# Side-chain swaps in a nanobody against a Kre9/Knh1-like protein

The target is a yeast cell wall synthesis Kre9/Knh1-like N-terminal domain-containing protein from Agaricales.

Target sequence: MLTLASPLTLASAVTLHPPFNTHVGGAADVTWVNSPADPPSWNLFLMNISTSFDLKANFGVIDPRAQTVKVTIPSYLRPSDDYVLYATNVSNWDQVLGSSGRFTILP

Starting nanobody, numbered sequentially along the chain: QVQLQESGGGLVQPGGSLRLSCAASGSISNFSPMGWYRQAPGKQRELVAAILRAGIQTYADSVKGRFTISRDNAKNTVYLQMNSLKPEDTAVYYCTAGNLQRKLEYWGQGTQVTVSS

Backbone model:
């Protein structure tokens, strides 16, 4: 009997929640859950993934201990159902620590 | 240079299955988002599924529950298992891989998937 191999898929260390009732140009409250082993900070990005992996906003370095941050949704964005948030390593953006589900930004 | 090579497309009957593969090769191998987009004639390209290097998956609503995305980071390869195929899934399927740090995105040439009786 073989011992268990390592999982093929690693669980995210940061669970970003899609913000509710989000509007172009409006404020949005972003919340998350993380574990004590997570980094002391990470970058928060807004992506539109409707037609490509398109970085739309960089909300900067986040202190995860707050469990929440208020951000302003840029007024020039298109309404779309295909937005996601990424939490990334501060020095290596391609080390994505967590992502939200897809969410809608309304007019 | 980075090249993406898709394979696994073809003609299949409704209710059938296909498995697409896409291998990335070249001088840049640190891709976080990889995924599949599709485009039917006369329509805008749309998301099918995306997967991050850590394995976090995102699906379009139209394919959720029928399609499964996976990746092999050691091979820089992404896979799309397509089950319960419908005529509405007929499109050219494009593989893409992104590098967020460098703001670069690479695309394959596309593979045709046709679902027809």
């Amino acid at each position: 009997m073989l011992t268990l191999a390592s999982p093929l898929t690693l669980a995210s260390a940061v669970t970003l929640h899609p913000p509710f009732n989000t509007h172009v140009g409006g404020a949005a409250d972003v919340t998350w859950v993380n574990s004590p082993a997570d980094p002391p900070s990470w970058n928060l990005f807004l992506m539109n993934i409707s037609t490509s992996f398109d970085l739309k906003a960089n909300f900067g370095v986040i202190d995860p201990r707050a469990q929440t941050v208020k951000v302003t949704i840029p007024s020039y964005l298109r309404p779309s159902d295909d937005y996601v948030l990424y939490a990334t390593n501060v020095s290596n953006w391609d080390q994505v620590l967590g992502s939200s589900g897809r969410f809608t930004i309304l007019p | 240079q980075v090249q993406l090579q898709e394979s696994g497309g073809g003609l299949v009957q409704p209710g059938g299955s296909l498995r697409l593969s896409c291998a990335a090769s070249g001088s840049i191998s640190n891709f976080s988002p990889m995924g599949w987009y599709r485009q039917a004639p006369g329509k805008q390209r749309e998301l099918v599924a995306a997967i991050l290097r850590a394995g976090i998956q995102t699906y379009a609503d139209s394919v959720k529950g029928r399609f499964t995305i996976s990746r092999d980071n050691a091979k820089n390869t992404v896979y799309l298992q397509m089950n319960s195929l419908k005529p509405e899934d007929t499109a050219v399927y494009y593989c893409t891989a992104g590098n967020l740090q460098r703001k670069l995105e690479y695309w394959g040439q596309g593979t045709q998937v046709t679902v027809s009786s």

Every structure and binding effect described here is a computational prediction, not a measurement.

## Step 1: L100K

With L100K, the binder is likely far poorer than the template, the best design so far. In CDR3, Leu100 packs against target Met47, Tyr86 and Trp93, and its backbone hydrogen-bonds to target Asp94. With lysine, no reliable complex emerges. A charged amine probably suits this largely nonpolar patch badly, and Leu100 stays.

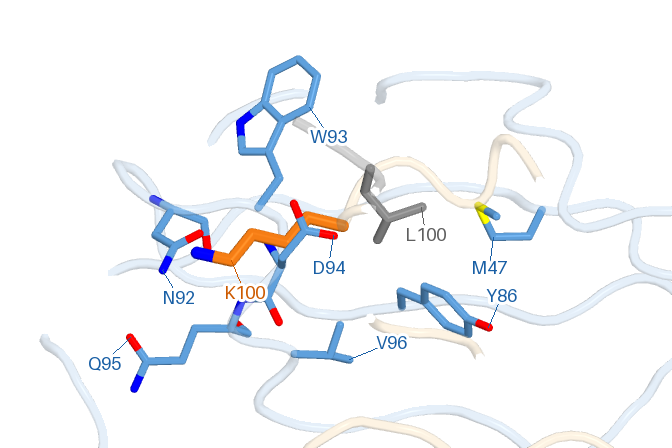
L100K laid onto the earlier pose near target Met47, Tyr86 and Trp93, with the old side chain gray, the new one orange and target residues blue. The close-ups each come from a single predicted structure, whose polar contacts are dashed; the discussion ignores those that don't recur across predictions.

## Step 2: Y59F

Edited by Y59F, the binder is predicted to bind about as strongly as the template. Either ring at this CDR2 position only grazes target Arg102, so the tyrosine hydroxyl seems to contribute little. The template keeps Tyr59.

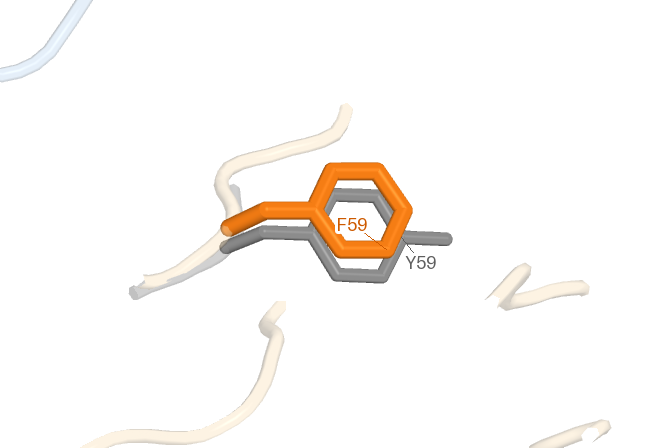
Y59F, with no target residue close enough to be drawn.

## Step 3: L52Q

L52Q appears to have little effect on predicted binding. Leu52 in CDR2 rests on target Tyr86 and Val96. Glutamine keeps both contacts and adds a hydrogen bond to Tyr86, while framework Gln44 loses touch with target Thr51. The new bond may only repay the cost of taking an amide out of water. The swap is not kept.

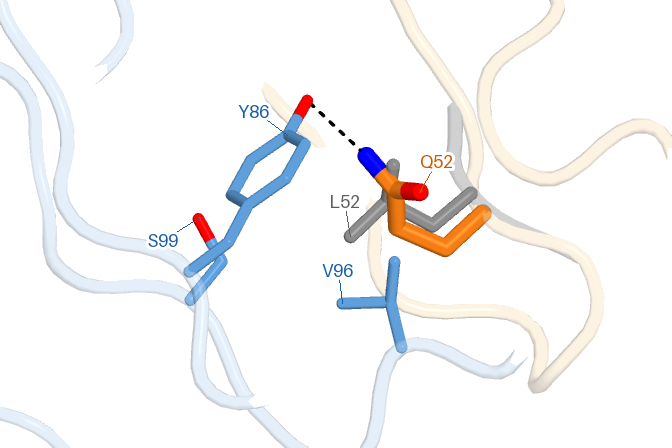
L52Q beside target Tyr86, Val96 and Ser99.

## Step 4: L52I

Consider L52I: relative to the template, predicted affinity is raised. Isoleucine holds on to target Tyr86 and Val96 and also reaches target Gly98. Branching nearer the backbone may fit the flat surface over that glycine better. The gain comes even though framework Tyr37 and Gln44 lose their packing on target Phe53 and Thr51, respectively. This variant becomes the template.

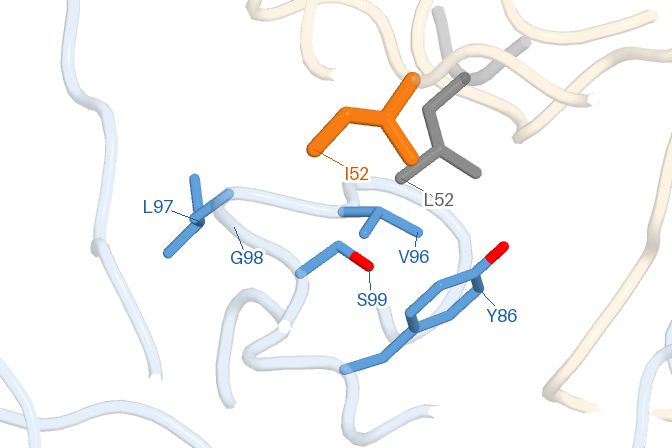
L52I beside target Tyr86, Val96 and Gly98.

## Step 5: A54G/I56L/G98D

Introduced together, A54G/I56L/G98D are a large setback for predicted binding. In CDR2, Ala54 packs on target Ala13, whereas glycine only brushes target Val96, and position 56 moves from target Gly98 to Ser99. In CDR3, Gly98 lightly touches target Phe53 and Asp94, and its replacement presses on Phe53.

Binder Tyr37 and Gln44 regain their lost contacts, while Thr58 leaves target Ile49. A carboxylate against an aromatic ring is a plausible liability, but the three effects cannot be separated. None is kept.

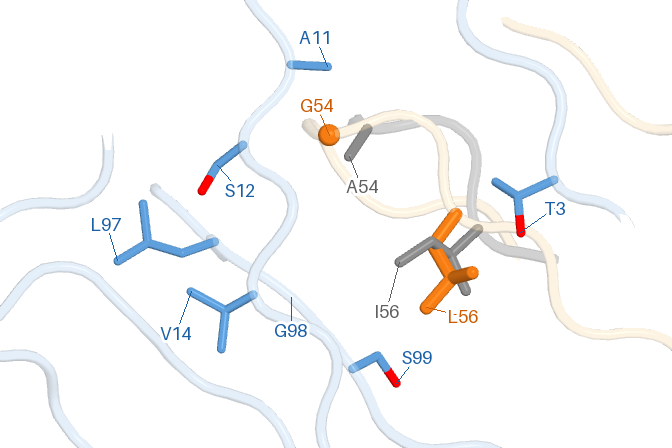
I56L and A54G near target Ala11, Val14, Gly98 and Ser99.

## Step 6: S32Y

S32Y likely gives a poorer binder than the template. Ser32 in CDR1 just reaches target Asp94. Tyrosine packs against it, as binder Asn99 now does too, but Ile52 comes off target Gly98. The ring may nudge the binder out of its fit while offering a carboxylate little in return. Ser32 stays.

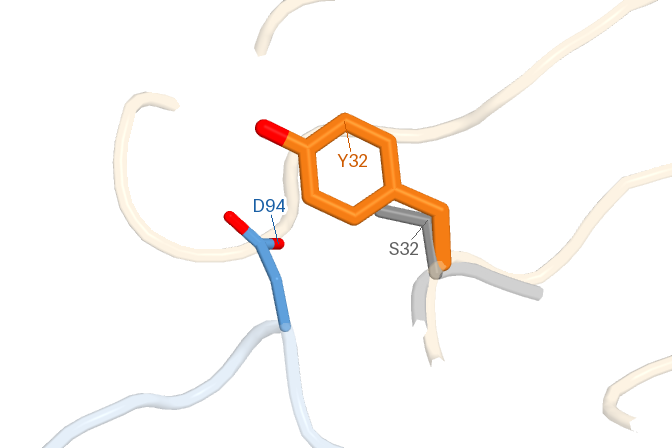
S32Y beside target Asp94.

## Step 7: F31R/S32D/G98D

If edited by F31R/S32D/G98D, the binder is expected to bind much less strongly. In the template, Phe31 of CDR1 lies against target Gln95, and binder Ser32 and Gly98 both skim target Asp94. The variant cannot be placed on the target with confidence. Two new carboxylates near Asp94 could repel it, though losing the phenylalanine may also matter. The template stands.

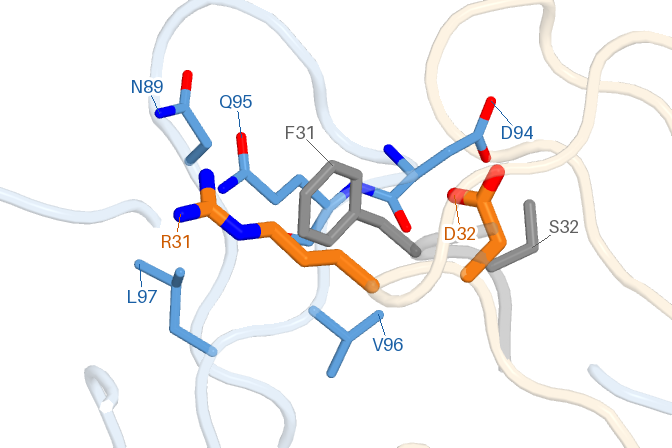
F31R and S32D laid onto the earlier pose near target Asp94, Gln95 and Val96.

## Step 8: F31V/I52S/I56V

F31V/I52S/I56V appears to impair modelled binding severely. All three side chains shrink. Val31 gives up target Gln95, and Ser52 gives up target Tyr86, Val96 and Gly98, with neither finding a steady replacement. Val56 shifts from target Gly98 to Ser99.

Binder Thr96, Leu100 and Trp107 also lose their packing on target Phe53, Trp93 and Ser52, respectively. Removing this much nonpolar surface seems to loosen the whole interface, and the set is dropped.

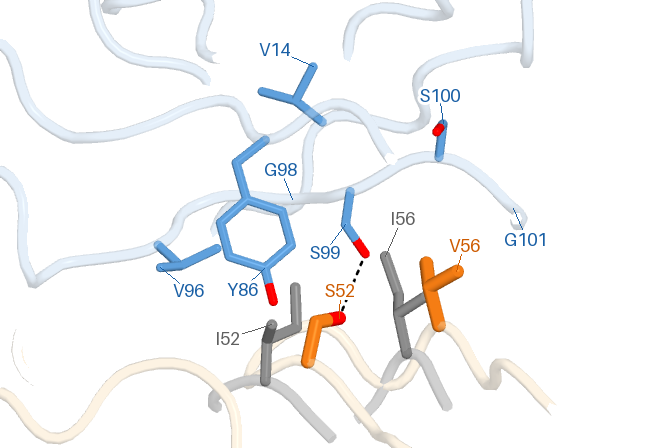
I52S and I56V near target Tyr86, Val96, Gly98 and Ser99.

## Step 9: I52L/G98P/Q101S

With I52L/G98P/Q101S, computed affinity is neither clearly raised nor lowered. Leu52 trades the isoleucine's packing for contact with target Val84 and a backbone hydrogen bond to Tyr86. Pro98 settles on target Phe53. In CDR3, Gln101 packs on target Trp93 and hydrogen-bonds to its backbone, whereas serine bonds to target Asp94.

CDR2 also shifts: Arg53 bonds to the backbone of target Leu97, Ile56 moves to target Ser99, and Thr58 leaves target Ile49 and bonds to Arg102. Gains and losses may cancel, and the template is unchanged.

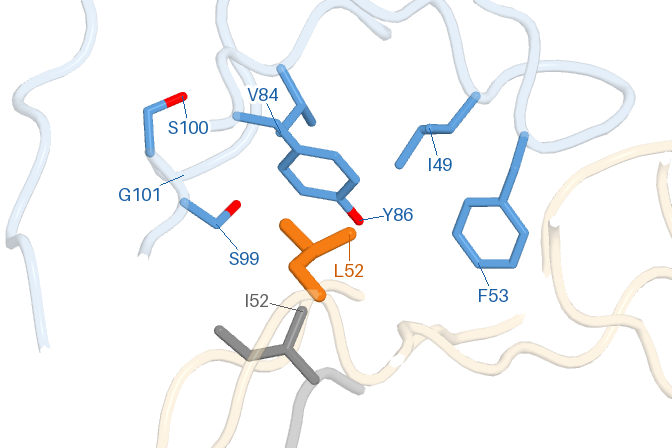
I52L near target Val84 and Tyr86, with the old binder laid onto the new pose.

## Step 10: F31R/I52V/L100H

F31R/I52V/L100H is a major setback for predicted binding, and no dependable complex is found. The swaps alter three packing residues at once: Phe31 on target Gln95, Ile52 on the Tyr86 and Val96 surface, and Leu100 on the Met47 and Trp93 patch. Polar histidine at position 100 echoes the lysine of step 1, but it cannot take the blame alone. All three are discarded.

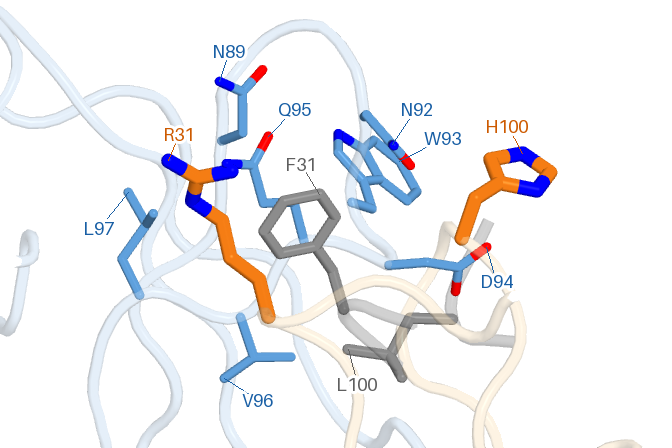
L100H and F31R laid onto the earlier pose near target Trp93, Asp94 and Gln95.

## Step 11: A97L

A97L likely makes a much poorer binder than the template. Ala97 in CDR3 has only a glancing contact with target Phe53, yet leucine leaves the binder without a credible placement. So faint a contact does not explain the loss. The larger side chain may crowd the interface or distort CDR3, and alanine stays.

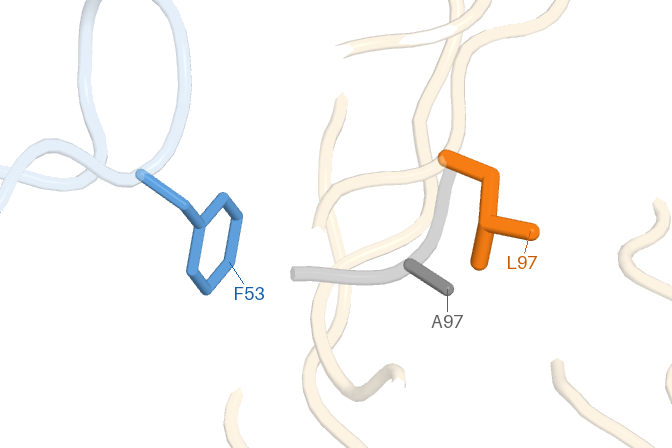
A97L beside target Phe53.

## Step 12: Q101W

Given Q101W, the binder is predicted to hold the target far less strongly. Tryptophan spreads over target Phe45, Asn92 and Trp93, but the glutamine's hydrogen bond to the Trp93 backbone disappears. Broader packing does not compensate, perhaps because this site favors a polar partner or fits a rigid ring awkwardly. The swap is not kept.

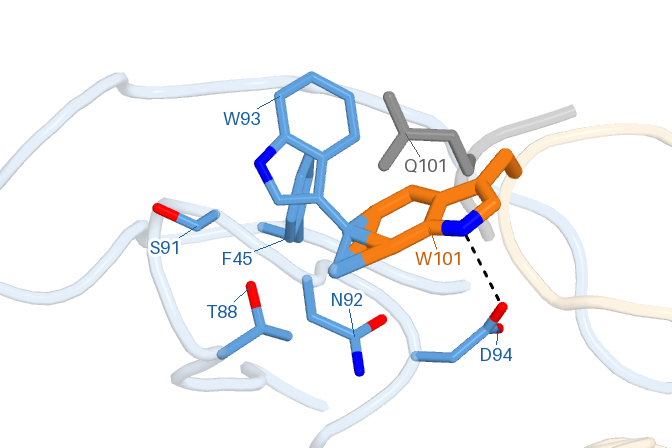
Q101W near target Phe45, Asn92 and Trp93.

## Step 13: R53S/N99S/Q101S

R53S/N99S/Q101S appears to improve predicted binding. Arg53 in CDR2 has no lasting target contact, and serine there just grazes target Val96. In CDR3, Asn99 only brushes target Asp94, while Ser99 hydrogen-bonds to it. Ser101 gives up the glutamine's contacts with target Trp93 and bonds to Asp94 through both backbone and side chain. Between them, Leu100 now also reaches target Phe45.

Short hydroxyl side chains are good partners for a carboxylate and may let the loop sit closer. No swap is isolated, and Q101S was also part of the neutral step 9, so credit goes to the set. It becomes the template.

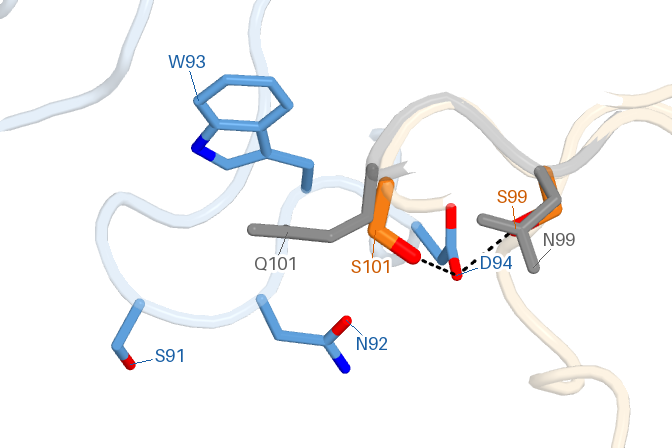
Q101S and N99S near target Trp93 and Asp94.

## Step 14: I52L/T58E/S99K

Consider I52L/T58E/S99K: modelled affinity falls below the template's. Leu52 keeps target Tyr86 and Val96 but loses Gly98, undoing the contact gained in step 4. In CDR2, Thr58 packs on target Arg102, yet glutamate bonds to target Ser99 instead of pairing with the arginine.

Binder Lys99 replaces the serine's hydrogen bond with packing and a salt bridge to target Asp94. Meanwhile, binder Pro33 and Leu100 lose target Tyr86 and Phe45, respectively. The salt bridge does not seem to offset these losses, and the template stays.

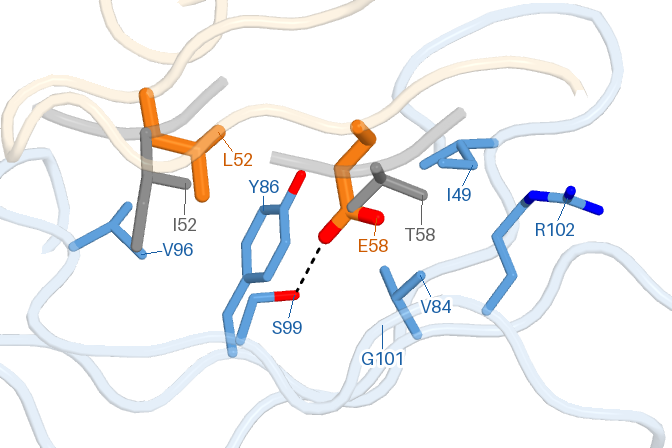
I52L and T58E near target Tyr86, Val96, Ser99 and Arg102.

## Step 15: S99K

On its own, S99K is a large setback for predicted binding. It removes the serine that hydrogen-bonds to target Asp94, and no trustworthy complex results. Lysine can reach that aspartate, as step 14 shows, but its length may suit the loop poorly despite the matching charge. The contacts do not explain why it fares worse alone. Binder Ser99 remains.

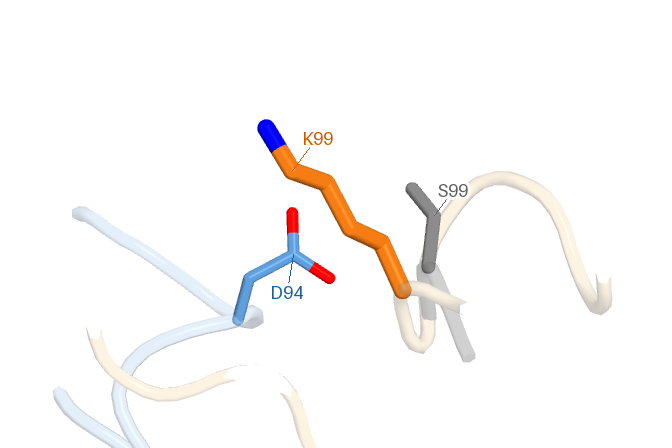
S99K beside target Asp94.

## Step 16: F31S/P33A/S99T

F31S/P33A/S99T likely yields a far poorer binder than the template. Ser31 keeps contact with target Gln95, packs on Asp94 and bonds to that residue's backbone. However, Pro33 in CDR1 spans target Phe53 and Tyr86, and alanine reaches only Phe53. Thr99 loses the serine's hydrogen bond to Asp94.

Elsewhere, binder Tyr37 loses its bond to the target Ser52 backbone, Ile52 leaves target Gly98, and Lys64 approaches the like charge of target Arg102. These scattered losses probably outweigh the new bond, and nothing is carried forward.

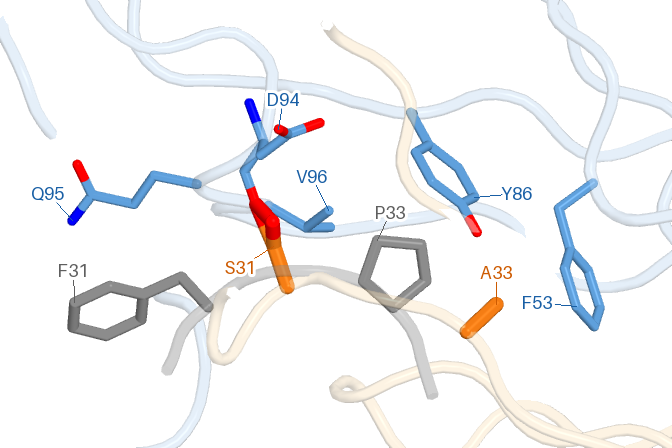
F31S and P33A near target Phe53, Tyr86, Asp94 and Gln95.

## Step 17: S32F/I56V/T96W

Edited by S32F/I56V/T96W, the binder is expected to bind much more weakly. Phe32 packs on target Asp94, which serine only skims. Ile56 covers target Gly98 and Ser99, while the shorter valine hardly reaches them. In CDR3, Trp96 takes over the threonine's contact with target Phe53.

Binder Leu100 gains contact with Phe53, but Ala50 loses it and Pro33 loses target Tyr86. The added bulk may displace well-fitted neighbors, though no swap is tested alone. The template holds.

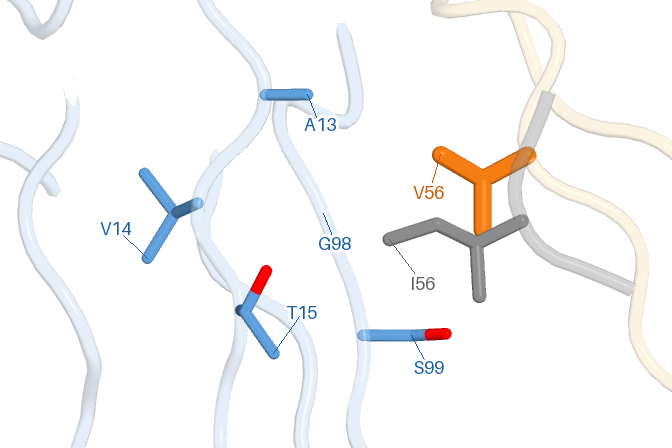
I56V near target Val14, Gly98 and Ser99.

## Step 18: S32H/I52W/T96S

S32H/I52W/T96S appears to impair computed binding sharply. His32 packs on target Asp94, as the other rings at this position do. Trp52 keeps target Tyr86 but turns from Val96 and Gly98 toward Ile49 and Phe53. Ser96, lacking threonine's methyl group, all but loses target Phe53. Weaker packing there and a displaced contact at position 52 could both contribute. The set is dropped.

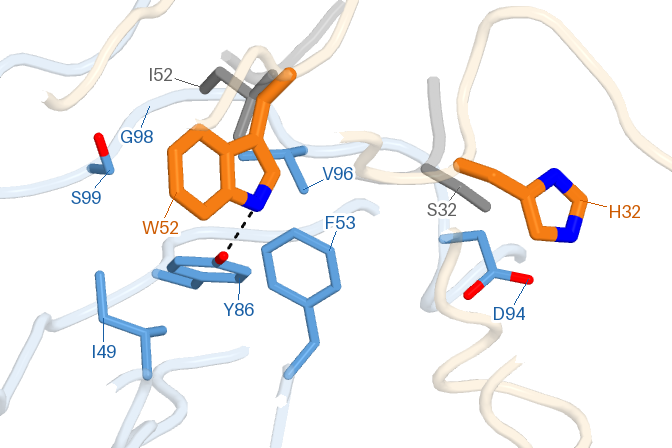
I52W and S32H near target Ile49, Phe53, Tyr86 and Asp94.

## The final template

The best design comes from step 13 and carries L52I/R53S/N99S/Q101S. It is predicted to bind far better than the starting nanobody, with a confidently modelled interface.

Final sequence: QVQLQESGGGLVQPGGSLRLSCAASGSISNFSPMGWYRQAPGKQRELVAAIISAGIQTYADSVKGRFTISRDNAKNTVYLQMNSLKPEDTAVYYCTAGSLSRKLEYWGQGTQVTVSS

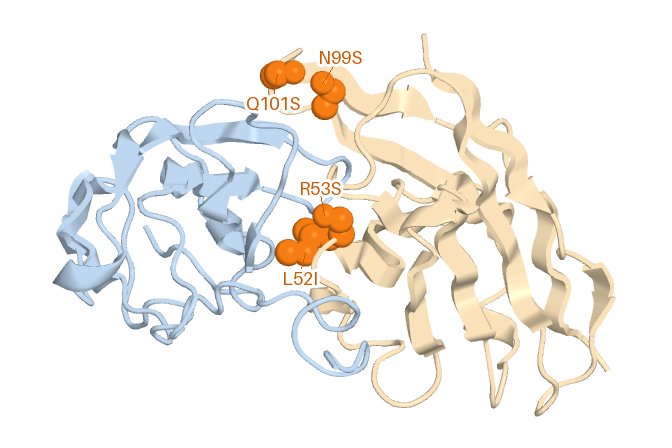
The whole final complex, with the target pale blue, the binder pale orange and side chains that differ from the start shown as orange spheres.

## What this target wants from a binder

The predictions favor medium-sized nonpolar side chains at two sites. Binder Leu100 covers target Phe45, Met47, Tyr86 and Trp93, and Ile52 lies across target Tyr86, Val96 and Gly98. Isoleucine does better there than leucine, which glutamine merely matches. Binder Pro33, Ala50 and Thr96 surround target Phe53, while Phe31 rests on target Gln95 and Ile56 on target Gly98 and Ser99.

At target Asp94, the favored arrangement is small hydrogen-bond donors: serines at binder positions 99 and 101, adopted together with Ser53, plus the backbone of Leu100.

The framework also carries part of the modelled interface. Binder Tyr37, Arg45 and Leu47 hydrogen-bond to the backbone of the target loop from Ile49 to Ser52, Trp107 packs on that serine, and Asp61 forms a salt bridge with target Arg102. None was swapped, so their importance is inferred from contacts alone.

Single swaps argue against lysine at binder positions 99 and 100, tyrosine at 32, leucine at 97 and tryptophan at 101. Combined swaps suggest, less firmly, avoiding aspartate at 98, other rings at 32, and trimming the packing residues of CDR1 and CDR2. Overall, the predictions favor a close fit that preserves neighboring contacts over added bulk or charge.